# Shaping an antibody Fv against a sodium:proton antiporter

The target is a sodium:proton antiporter from Pseudomonadota, or possibly one domain of it. Its site combines a strand, whose backbone is open to hydrogen bonding, with a neighboring helix bearing hydrophobic and charged side chains.

Target sequence: MRRVTAALGLTGRFVRALVLSAWQTVRVIFRASTDADRAPVPAFVRVRFAPMTETGAALLGCMVSLTPGTTTLDIDMGQHELLVHVLDRADIDGLVDGIRTDFEPGLLALFGTGEGA

Starting Fv: VH: QVQLKQSGAELVRPGASVKLSCKASGYTFTNSAFNWLKKRPGQGLEWIARIDIEDGEIYYNENFKDKATLTAEKSSSNVYMQLSSLTSEDSAVYFCARTYSPDIVVDGGNFQVWGTGTTVTVSS VL: DIVMTQSQKFMSTSGGDRVSITCKTSQNLGDGVAWFQQKPGQSPKLLIYSASYRHTGVSDRFTGSGSGTEFIFTISYAQSEDLADYFCHQDSDLPWTFGAGTKLELK

Modelled complex:
Amino acid sequence: MRRVTAALGLTGRFVRALVLSAWQTVRVIFRASTDADRAPVPAFVRVRFAPMTETGAALLGCMVSLTPGTTTLDIDMGQHELLVHVLDRADIDGLVDGIRTDFEPGLLALFGTGEGA
Amino acid sequence: QVQLKQSGAELVRPGASVKLSCKASGYTFTNSAFNWLKKRPGQGLEWIARIDIEDGEIYYNENFKDKATLTAEKSSSNVYMQLSSLTSEDSAVYFCARTYSPDIVVDGGNFQVWGTGTTVTVSS
Amino acid sequence: DIVMTQSQKFMSTSGGDRVSITCKTSQNLGDGVAWFQQKPGQSPKLLIYSASYRHTGVSDRFTGSGSGTEFIFTISYAQSEDLADYFCHQDSDLPWTFGAGTKLELK
């Protein structure tokens, strides 16, 4: 029962994130075609995630990479860290919030190992 | 961009207490840690303490353990530092500065976001 | 505690000259030193991180070098807007520590 609820919640959050990301992408394209000489400042971010199986971590990395402007470069299962490239460091708070609130809770319910410190 | 607004200047008497505030605007407050720092003229910055917002853990510099007390109010995105038993040595400009939670490491180092500073003057 | 030592408390410039500020550390920090600028009445501003990388928007007149226990911050063509306090910072261990600062003055 909890796994079904977690799967539904995760799916709903993922779909919402995809819709919001698609909308932001459309807005960025229109702004780039009209004006806005904006120079994003990229960043590399290491984000620790709660212990989960390799499958869970791989899905987390994929969800991050499907988010516009972020790309998962590496998953360290020993340290439970994602290495993420962010095109605009102004988006780092959004990246972390997405992991903590939109992706990680459902993934922990499905793939959590219970070994958190 | 992240901005930190600090409370206004304080003129206080020796032995009193003062409470300084730092308001973060427009962000996920719980992904942050907030630091307080002291700057006296002719001296370097001293790190006082850090409060991690997610779990409420506070780390004090040993030299400030009996002087400073940090609190936070999540609902208003405010961080507070109370300074007690004020002496002339406590006259300084006090800054708050944001860092990310320890679970998050960003290239470019710490202390990229600073508050405006609050001057505390302890008159004798 | 990691001690950050800036032996030069004051530096003078006539404008257009090269200014170098040294920071020595009590233990090996690799490249874990940052440099900040602080003008009177303002908050500190990050200039250099990881010993040698300029923060975004920082003029290429500012450079950093060194590793281990000795770090150098250089302004290649000092200008009037560069009159400020400059200090090094380590983020390797708590408590975070800072150099005492070097004030750049007009001669």

Numbering runs sequentially along each chain, not by an antibody scheme. All structures here are modeled, and the binding outcomes are predictions drawn from them, not measurements.

At the start, CDR-H3 lies along the strand: VH Asp103, Val105 and Asp107 pair backbone to backbone with target Arg48, Arg46 and Phe44, respectively. On the helix, VH Tyr100 and Val106 rest against target Ile92, and VH Asn31 and Ile104 against target Val96. Salt bridges join VH Arg98 to target Asp93 and VH Asp107 to target Arg89.

Each candidate is built from, and compared with, the template, meaning the best design so far.

## Candidate 1

With VH Asn31→Tyr, Asp107→Leu and Asn110→Leu, the modeled complex seems about as tightly bound as before. The larger VH Tyr31 keeps its contact with target Val96 and also reaches Arg100. VH Leu107 still pairs with and packs against target Phe44 but, being uncharged, gives up the salt bridge to Arg89. VH position 110 has no lasting contact with either side chain, while VH Tyr100 gains a hydrogen bond to target Asp93. Gains and losses may cancel, and the starting design remains the template.

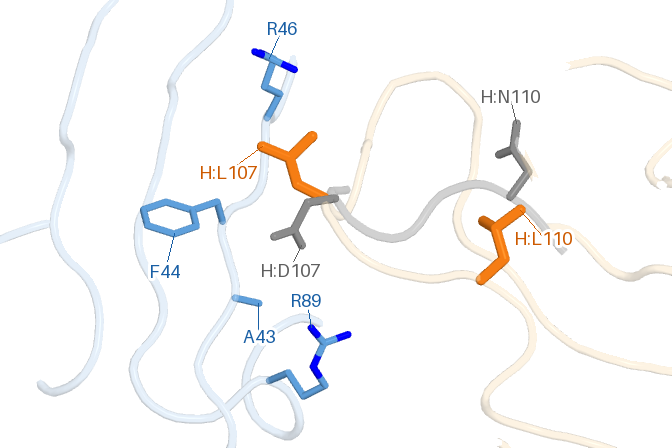
VH Asp107→Leu and Asn110→Leu, with old side chains in gray, new ones in orange, and target Ala43, Phe44, Arg46 and Arg89 in blue. The close-ups each come from a single predicted structure, whose polar contacts are dashed; the text counts only contacts that most of the models share.

## Candidate 2

There is reason to expect that VH Asp107→Ala makes binding to the target stronger. This position loses its contacts with target Phe44 and its salt bridge, and instead hydrogen-bonds to target Arg89 through its backbone. VL Tyr49 now also hydrogen-bonds to that arginine and lies against it. The salt bridge appears dispensable, perhaps because the arginine finds other partners. The mutation enters the template.

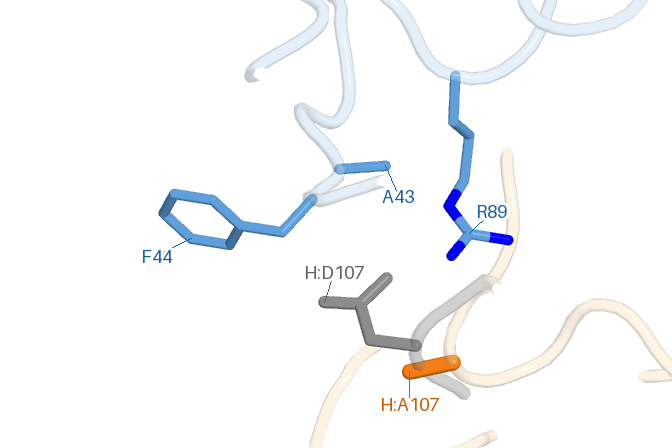
VH Asp107→Ala with target Ala43, Phe44 and Arg89.

## Candidate 3

Basically, VH Asn110→Leu pushes predicted binding sharply downward. The asparagine has no persistent target contact, and the mutant cannot be placed reliably on the target, so contacts do not explain the drop. Candidate 1 carries the same mutation without a net loss, which suggests that its effect depends on the surrounding sequence. The template keeps VH Asn110.

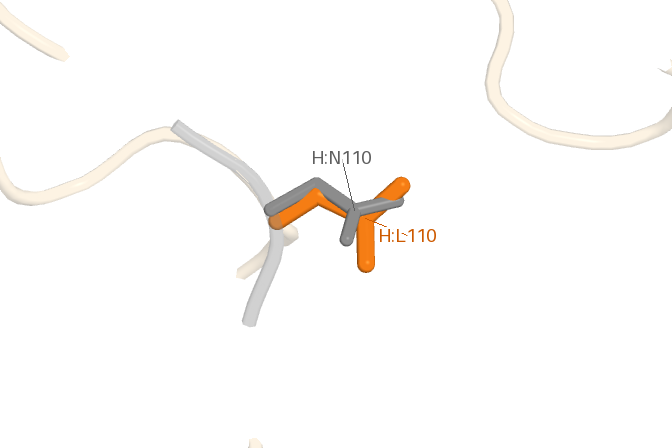
VH Asn110→Leu laid onto the template's pose, with no target residue near enough to draw.

## Candidate 4

As for VH Asp103→Gly, Gly108→Asn and Phe111→Glu, the Fv is predicted to end up binding better. VH Gly103 stops packing against target Arg48 but retains the backbone pairing, which needs no side chain. VH position 108 goes from grazing target Arg89 to hydrogen-bonding with it and with the backbone of target Pro42. VH Glu111 just brushes target Arg89, where phenylalanine has no regular contact.

Elsewhere, VH Glu54 forms a salt bridge with target Arg100, and VH Ala107 trades its bond to target Arg89 for pairing and packing with Phe44. VH Thr28 loses a hydrogen bond to target Asp97, and VH Val106 leaves target Val45. The new amide, able to donate and accept hydrogen bonds, plausibly helps, but no mutation is isolated. All three carry forward.

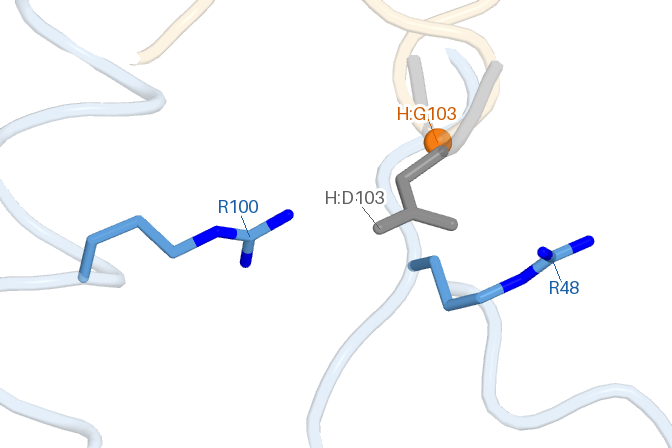
VH Asp103→Gly with target Arg48 and Arg100.

## Candidate 5

The VH Gly103→Met, Val105→Met and Asn108→Phe substitutions greatly reduce predicted affinity for the target. In the template, these positions hydrogen-bond to target Arg48, Arg46, Pro42 and Arg89; the candidate yields no trustworthy arrangement to compare. Phenylalanine cannot reproduce an amide's hydrogen bonds, and the added bulk may disturb the strand pairing, though both explanations are inferences. The template is unchanged.

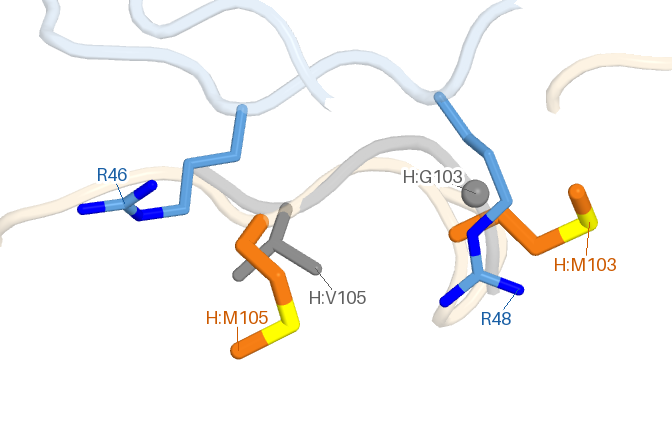
VH Gly103→Met and Val105→Met with target Arg46 and Arg48.

## Candidate 6

With VH Arg98→His, Ile104→Ser and Gly109→Tyr, the modeled complex seems far more loosely bound. The replaced residues supply, respectively, a salt bridge to target Asp93, packing against Val96 and a backbone hydrogen bond to Arg89. The new contacts are too uncertain to read. Mostly neutral histidine is probably a poorer partner for aspartate, and small, polar serine a poorer cover for valine, but their effects cannot be separated from the tyrosine's. None is kept.

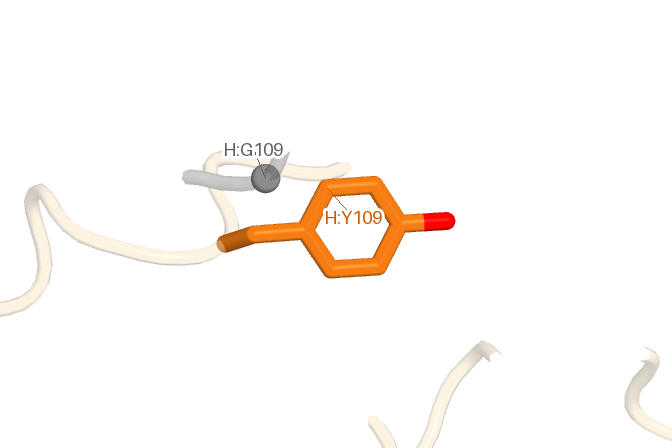
VH Gly109→Tyr laid onto the template's pose, with no target residue close enough to show.

## Candidate 7

There is reason to expect that VH Thr28→Asn, Asn31→Tyr and Ala107→Leu together make binding stronger. VH Asn28 stays against target Asp93 and adds a backbone hydrogen bond to it. VH Tyr31 preserves the contact with target Val96 and the hydrogen bond to Asp97, while extending its packing over Asp97 and Arg100. VH Leu107 holds target Phe44 as alanine does and also reaches Arg46.

Nearby, VH Asn108 settles against target Ala43 and Phe44 and bonds to the latter's backbone, although VH Val106 leaves target Ile92 and VH Gly109 loses its bond to target Arg89. Arginine's long stem offers packing surface, which may suit the larger tyrosine and leucine. Both also appear in candidate 1 without a net gain, so context seems to matter. This candidate becomes the template.

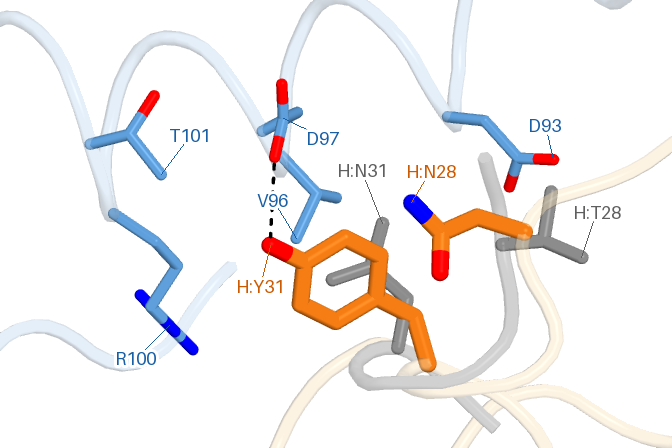
VH Asn31→Tyr and Thr28→Asn with target Asp93, Val96, Asp97 and Arg100.

## Candidate 8

Basically, VH Tyr100→Arg, Gly103→Arg and Leu107→Asn push computed binding steeply downward. VH Arg100 still touches target Ile92 and gains a salt bridge to Asp93, but it brings positive charge close to target Arg89. VH Arg103 and Asn107 retain their backbone pairing, though the latter no longer reaches target Arg46.

VH Asn28 loses its bond to target Asp93 and VH Asn108 its hold on target Phe44, while VH Val106 and Gly109 recover earlier contacts. Charge repulsion and poorer packing around the strand may both contribute. The template stays.

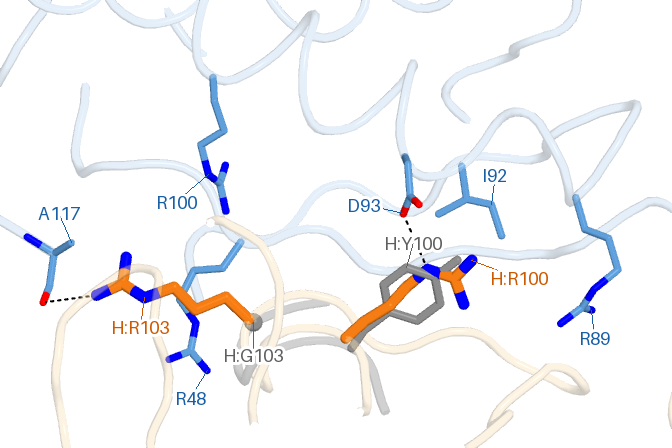
VH Gly103→Arg and Tyr100→Arg with target Arg48, Arg89, Ile92, Asp93 and Arg100.

## Candidate 9

As for VH Tyr100→Ala, Ile104→Met and Asn108→Gly, the Fv is expected to bind much worse. No dependable binding geometry emerges, so we can reason only from the old contacts. Alanine removes the ring that lies on target Ile92, methionine puts a more flexible chain where isoleucine meets target Val96, and glycine deletes the amide that bonds to target Pro42 and Phe44. Helix and strand contacts may therefore suffer together. The candidate is set aside.

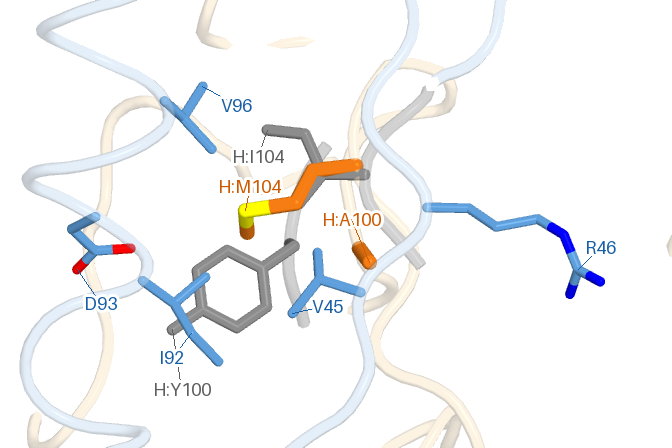
VH Ile104→Met and Tyr100→Ala with target Val45, Arg46, Ile92, Asp93 and Val96.

## Candidate 10

The VH Arg98→Lys, Gly103→Glu and Leu107→Trp substitutions severely reduce predicted affinity. The template uses these positions to bridge to target Asp93, pair with Arg48 and Phe44, and pack against Phe44 and Arg46. Where the replacements sit is unresolved. Lysine preserves charge but not arginine's geometry, glutamate restricts the backbone more than glycine, and tryptophan may be too large; any of these could matter. None carries forward.

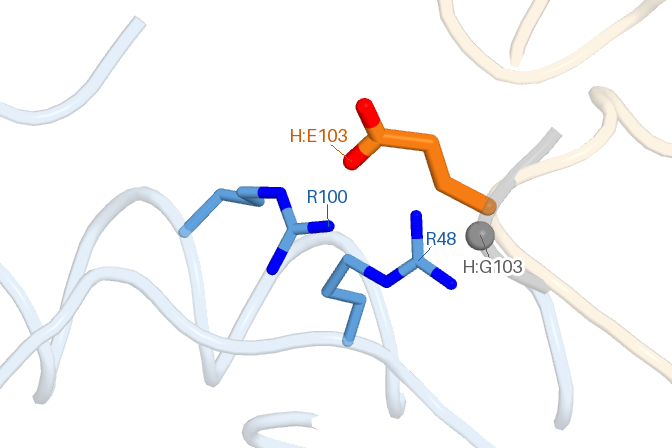
VH Gly103→Glu with target Arg48 and Arg100.

## Candidate 11

With VH Tyr31→Pro, Gly103→Asp and Asn108→Gly, the predicted complex seems more loosely bound. VH Pro31 keeps target Val96 but gives up Asp97 and Arg100, and VH Asn28 loses its bond to target Asp93. VH Gly108 sustains none of the asparagine's contacts.

In return, VH Asp103 adds packing to its pairing with target Arg48, VH Tyr100 engages target Asp93, and VH Val106 meets target Val45. The losses apparently outweigh these gains, and the template stands.

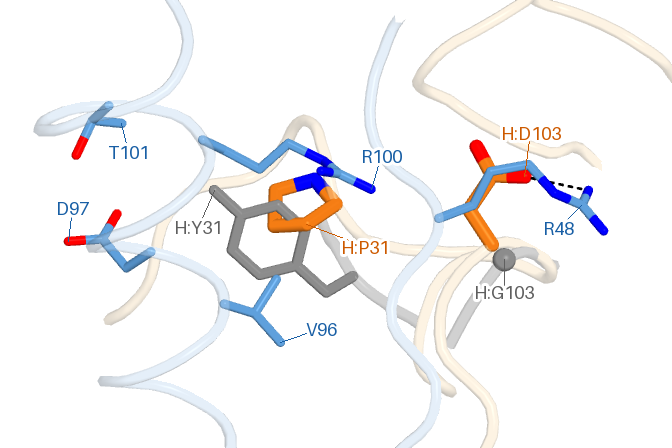
VH Gly103→Asp and Tyr31→Pro with target Arg48, Val96, Asp97 and Arg100.

## Candidate 12

There is reason to expect that VH Tyr31→Ala, Tyr100→Thr and Asn108→Tyr make binding far weaker. The rings that cover the target helix are removed, and a bulky ring replaces the amide beside target Pro42 and Phe44. Too little side chain at the helix and too much at the strand is a plausible reading, but the modeled placement is too doubtful to confirm it. The template is retained.

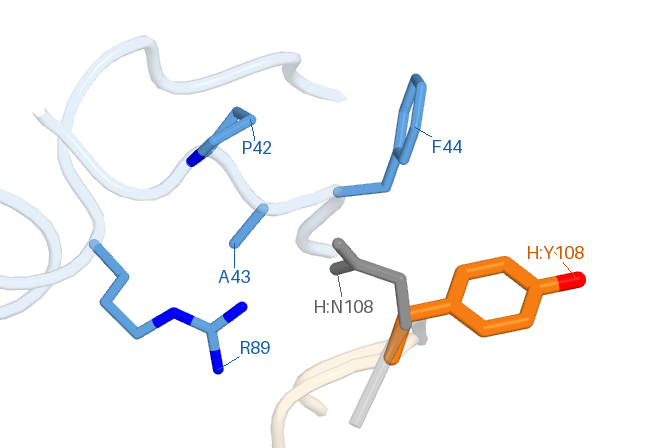
VH Asn108→Tyr with target Pro42, Ala43, Phe44 and Arg89.

## Candidate 13

Basically, VH Pro102→Lys, Val105→Lys and Gly109→Leu push predicted binding upward. VH Pro102 only skims target Arg48, and its replacement finds no stable partner. VH Lys105 pairs with the backbone of target Arg46 just as valine does. VH position 109, unengaged in the template, now packs against target Val41, Ala43 and Arg89, while VH Asn108 loses its backbone bond to that arginine. Leucine's fit to this largely nonpolar patch is the likeliest source of the gain, although it is not tested alone. All three mutations join the template.

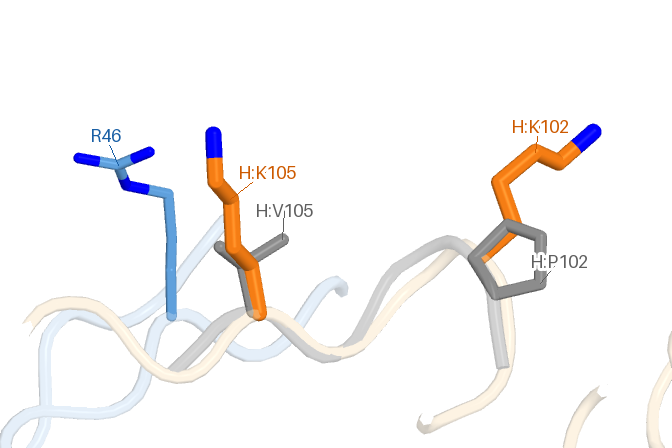
VH Val105→Lys and Pro102→Lys with target Arg46.

## Candidate 14

As for VH Tyr100→Lys, the Fv is predicted to end up binding worse. Lysine exchanges the packing against target Ile92 for a salt bridge with Asp93. VH Tyr31 gains contact with target Asp93 but leaves Arg100, VH Asn28 loses its bond to target Asp93, and VH Asn108 stops packing against target Phe44. As in candidate 8, a salt bridge here seems a poor substitute for the aromatic ring. The tyrosine stays.

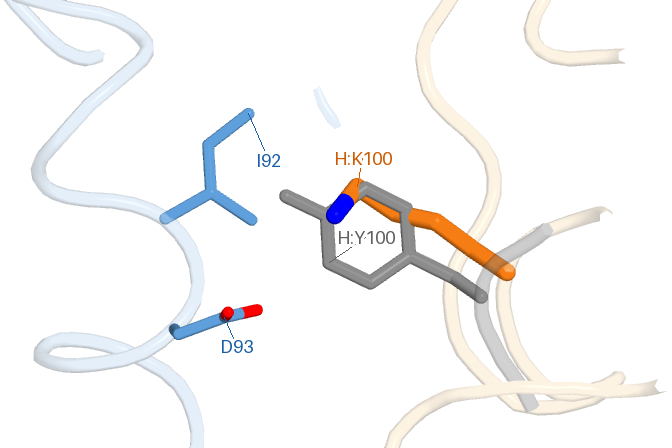
VH Tyr100→Lys with target Ile92 and Asp93.

## What the target asks of a binder

The best design is candidate 13, with a confidently modeled interface and predicted binding far better than the starting Fv's. It carries VH Thr28→Asn, Asn31→Tyr, Pro102→Lys, Asp103→Gly, Val105→Lys, Asp107→Leu, Gly108→Asn, Gly109→Leu and Phe111→Glu, with VL unchanged.

Final Fv: VH: QVQLKQSGAELVRPGASVKLSCKASGYNFTYSAFNWLKKRPGQGLEWIARIDIEDGEIYYNENFKDKATLTAEKSSSNVYMQLSSLTSEDSAVYFCARTYSKGIKVLNLNEQVWGTGTTVTVSS VL: DIVMTQSQKFMSTSGGDRVSITCKTSQNLGDGVAWFQQKPGQSPKLLIYSASYRHTGVSDRFTGSGSGTEFIFTISYAQSEDLADYFCHQDSDLPWTFGAGTKLELK

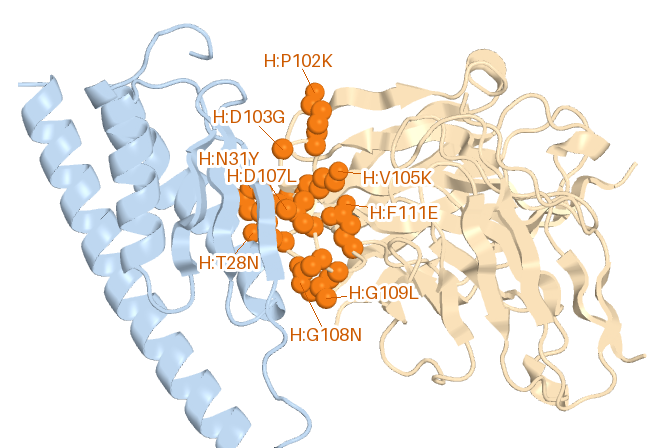
The whole final complex, with the target in pale blue, the Fv in pale orange and side chains that differ from the start as orange spheres.

Along the strand, the predictions favor backbone pairing from VH positions 103, 105 and 107 to target Arg48, Arg46 and Phe44. The preferred combination has glycine at VH 103, a compact amide at VH 108 to bond with the target backbone, and leucines at VH 107 and 109 for packing. VH 105 pairs with either valine or lysine. These preferences come mostly from grouped mutations, so they are best taken as a set.

On the helix, the predictions favor aromatic and hydrophobic cover: VH Tyr100 on target Ile92, VH Ile104 on target Val96, and VH Tyr31 across target Val96, Asp97 and Arg100. Polar support comes from VH Asn28 at target Asp93 and VH Glu54 at target Arg100.

They argue against trading VH Tyr100 for a positive charge, and against combinations that shrink these tyrosines or replace VH Asn108 with glycine or a ring. They also advise caution with VH Arg98 and Asn110, although neither is among the final design's main contacts. Overall, they favor preserved backbone pairing and well-fitted packing over extra salt bridges gained at their expense.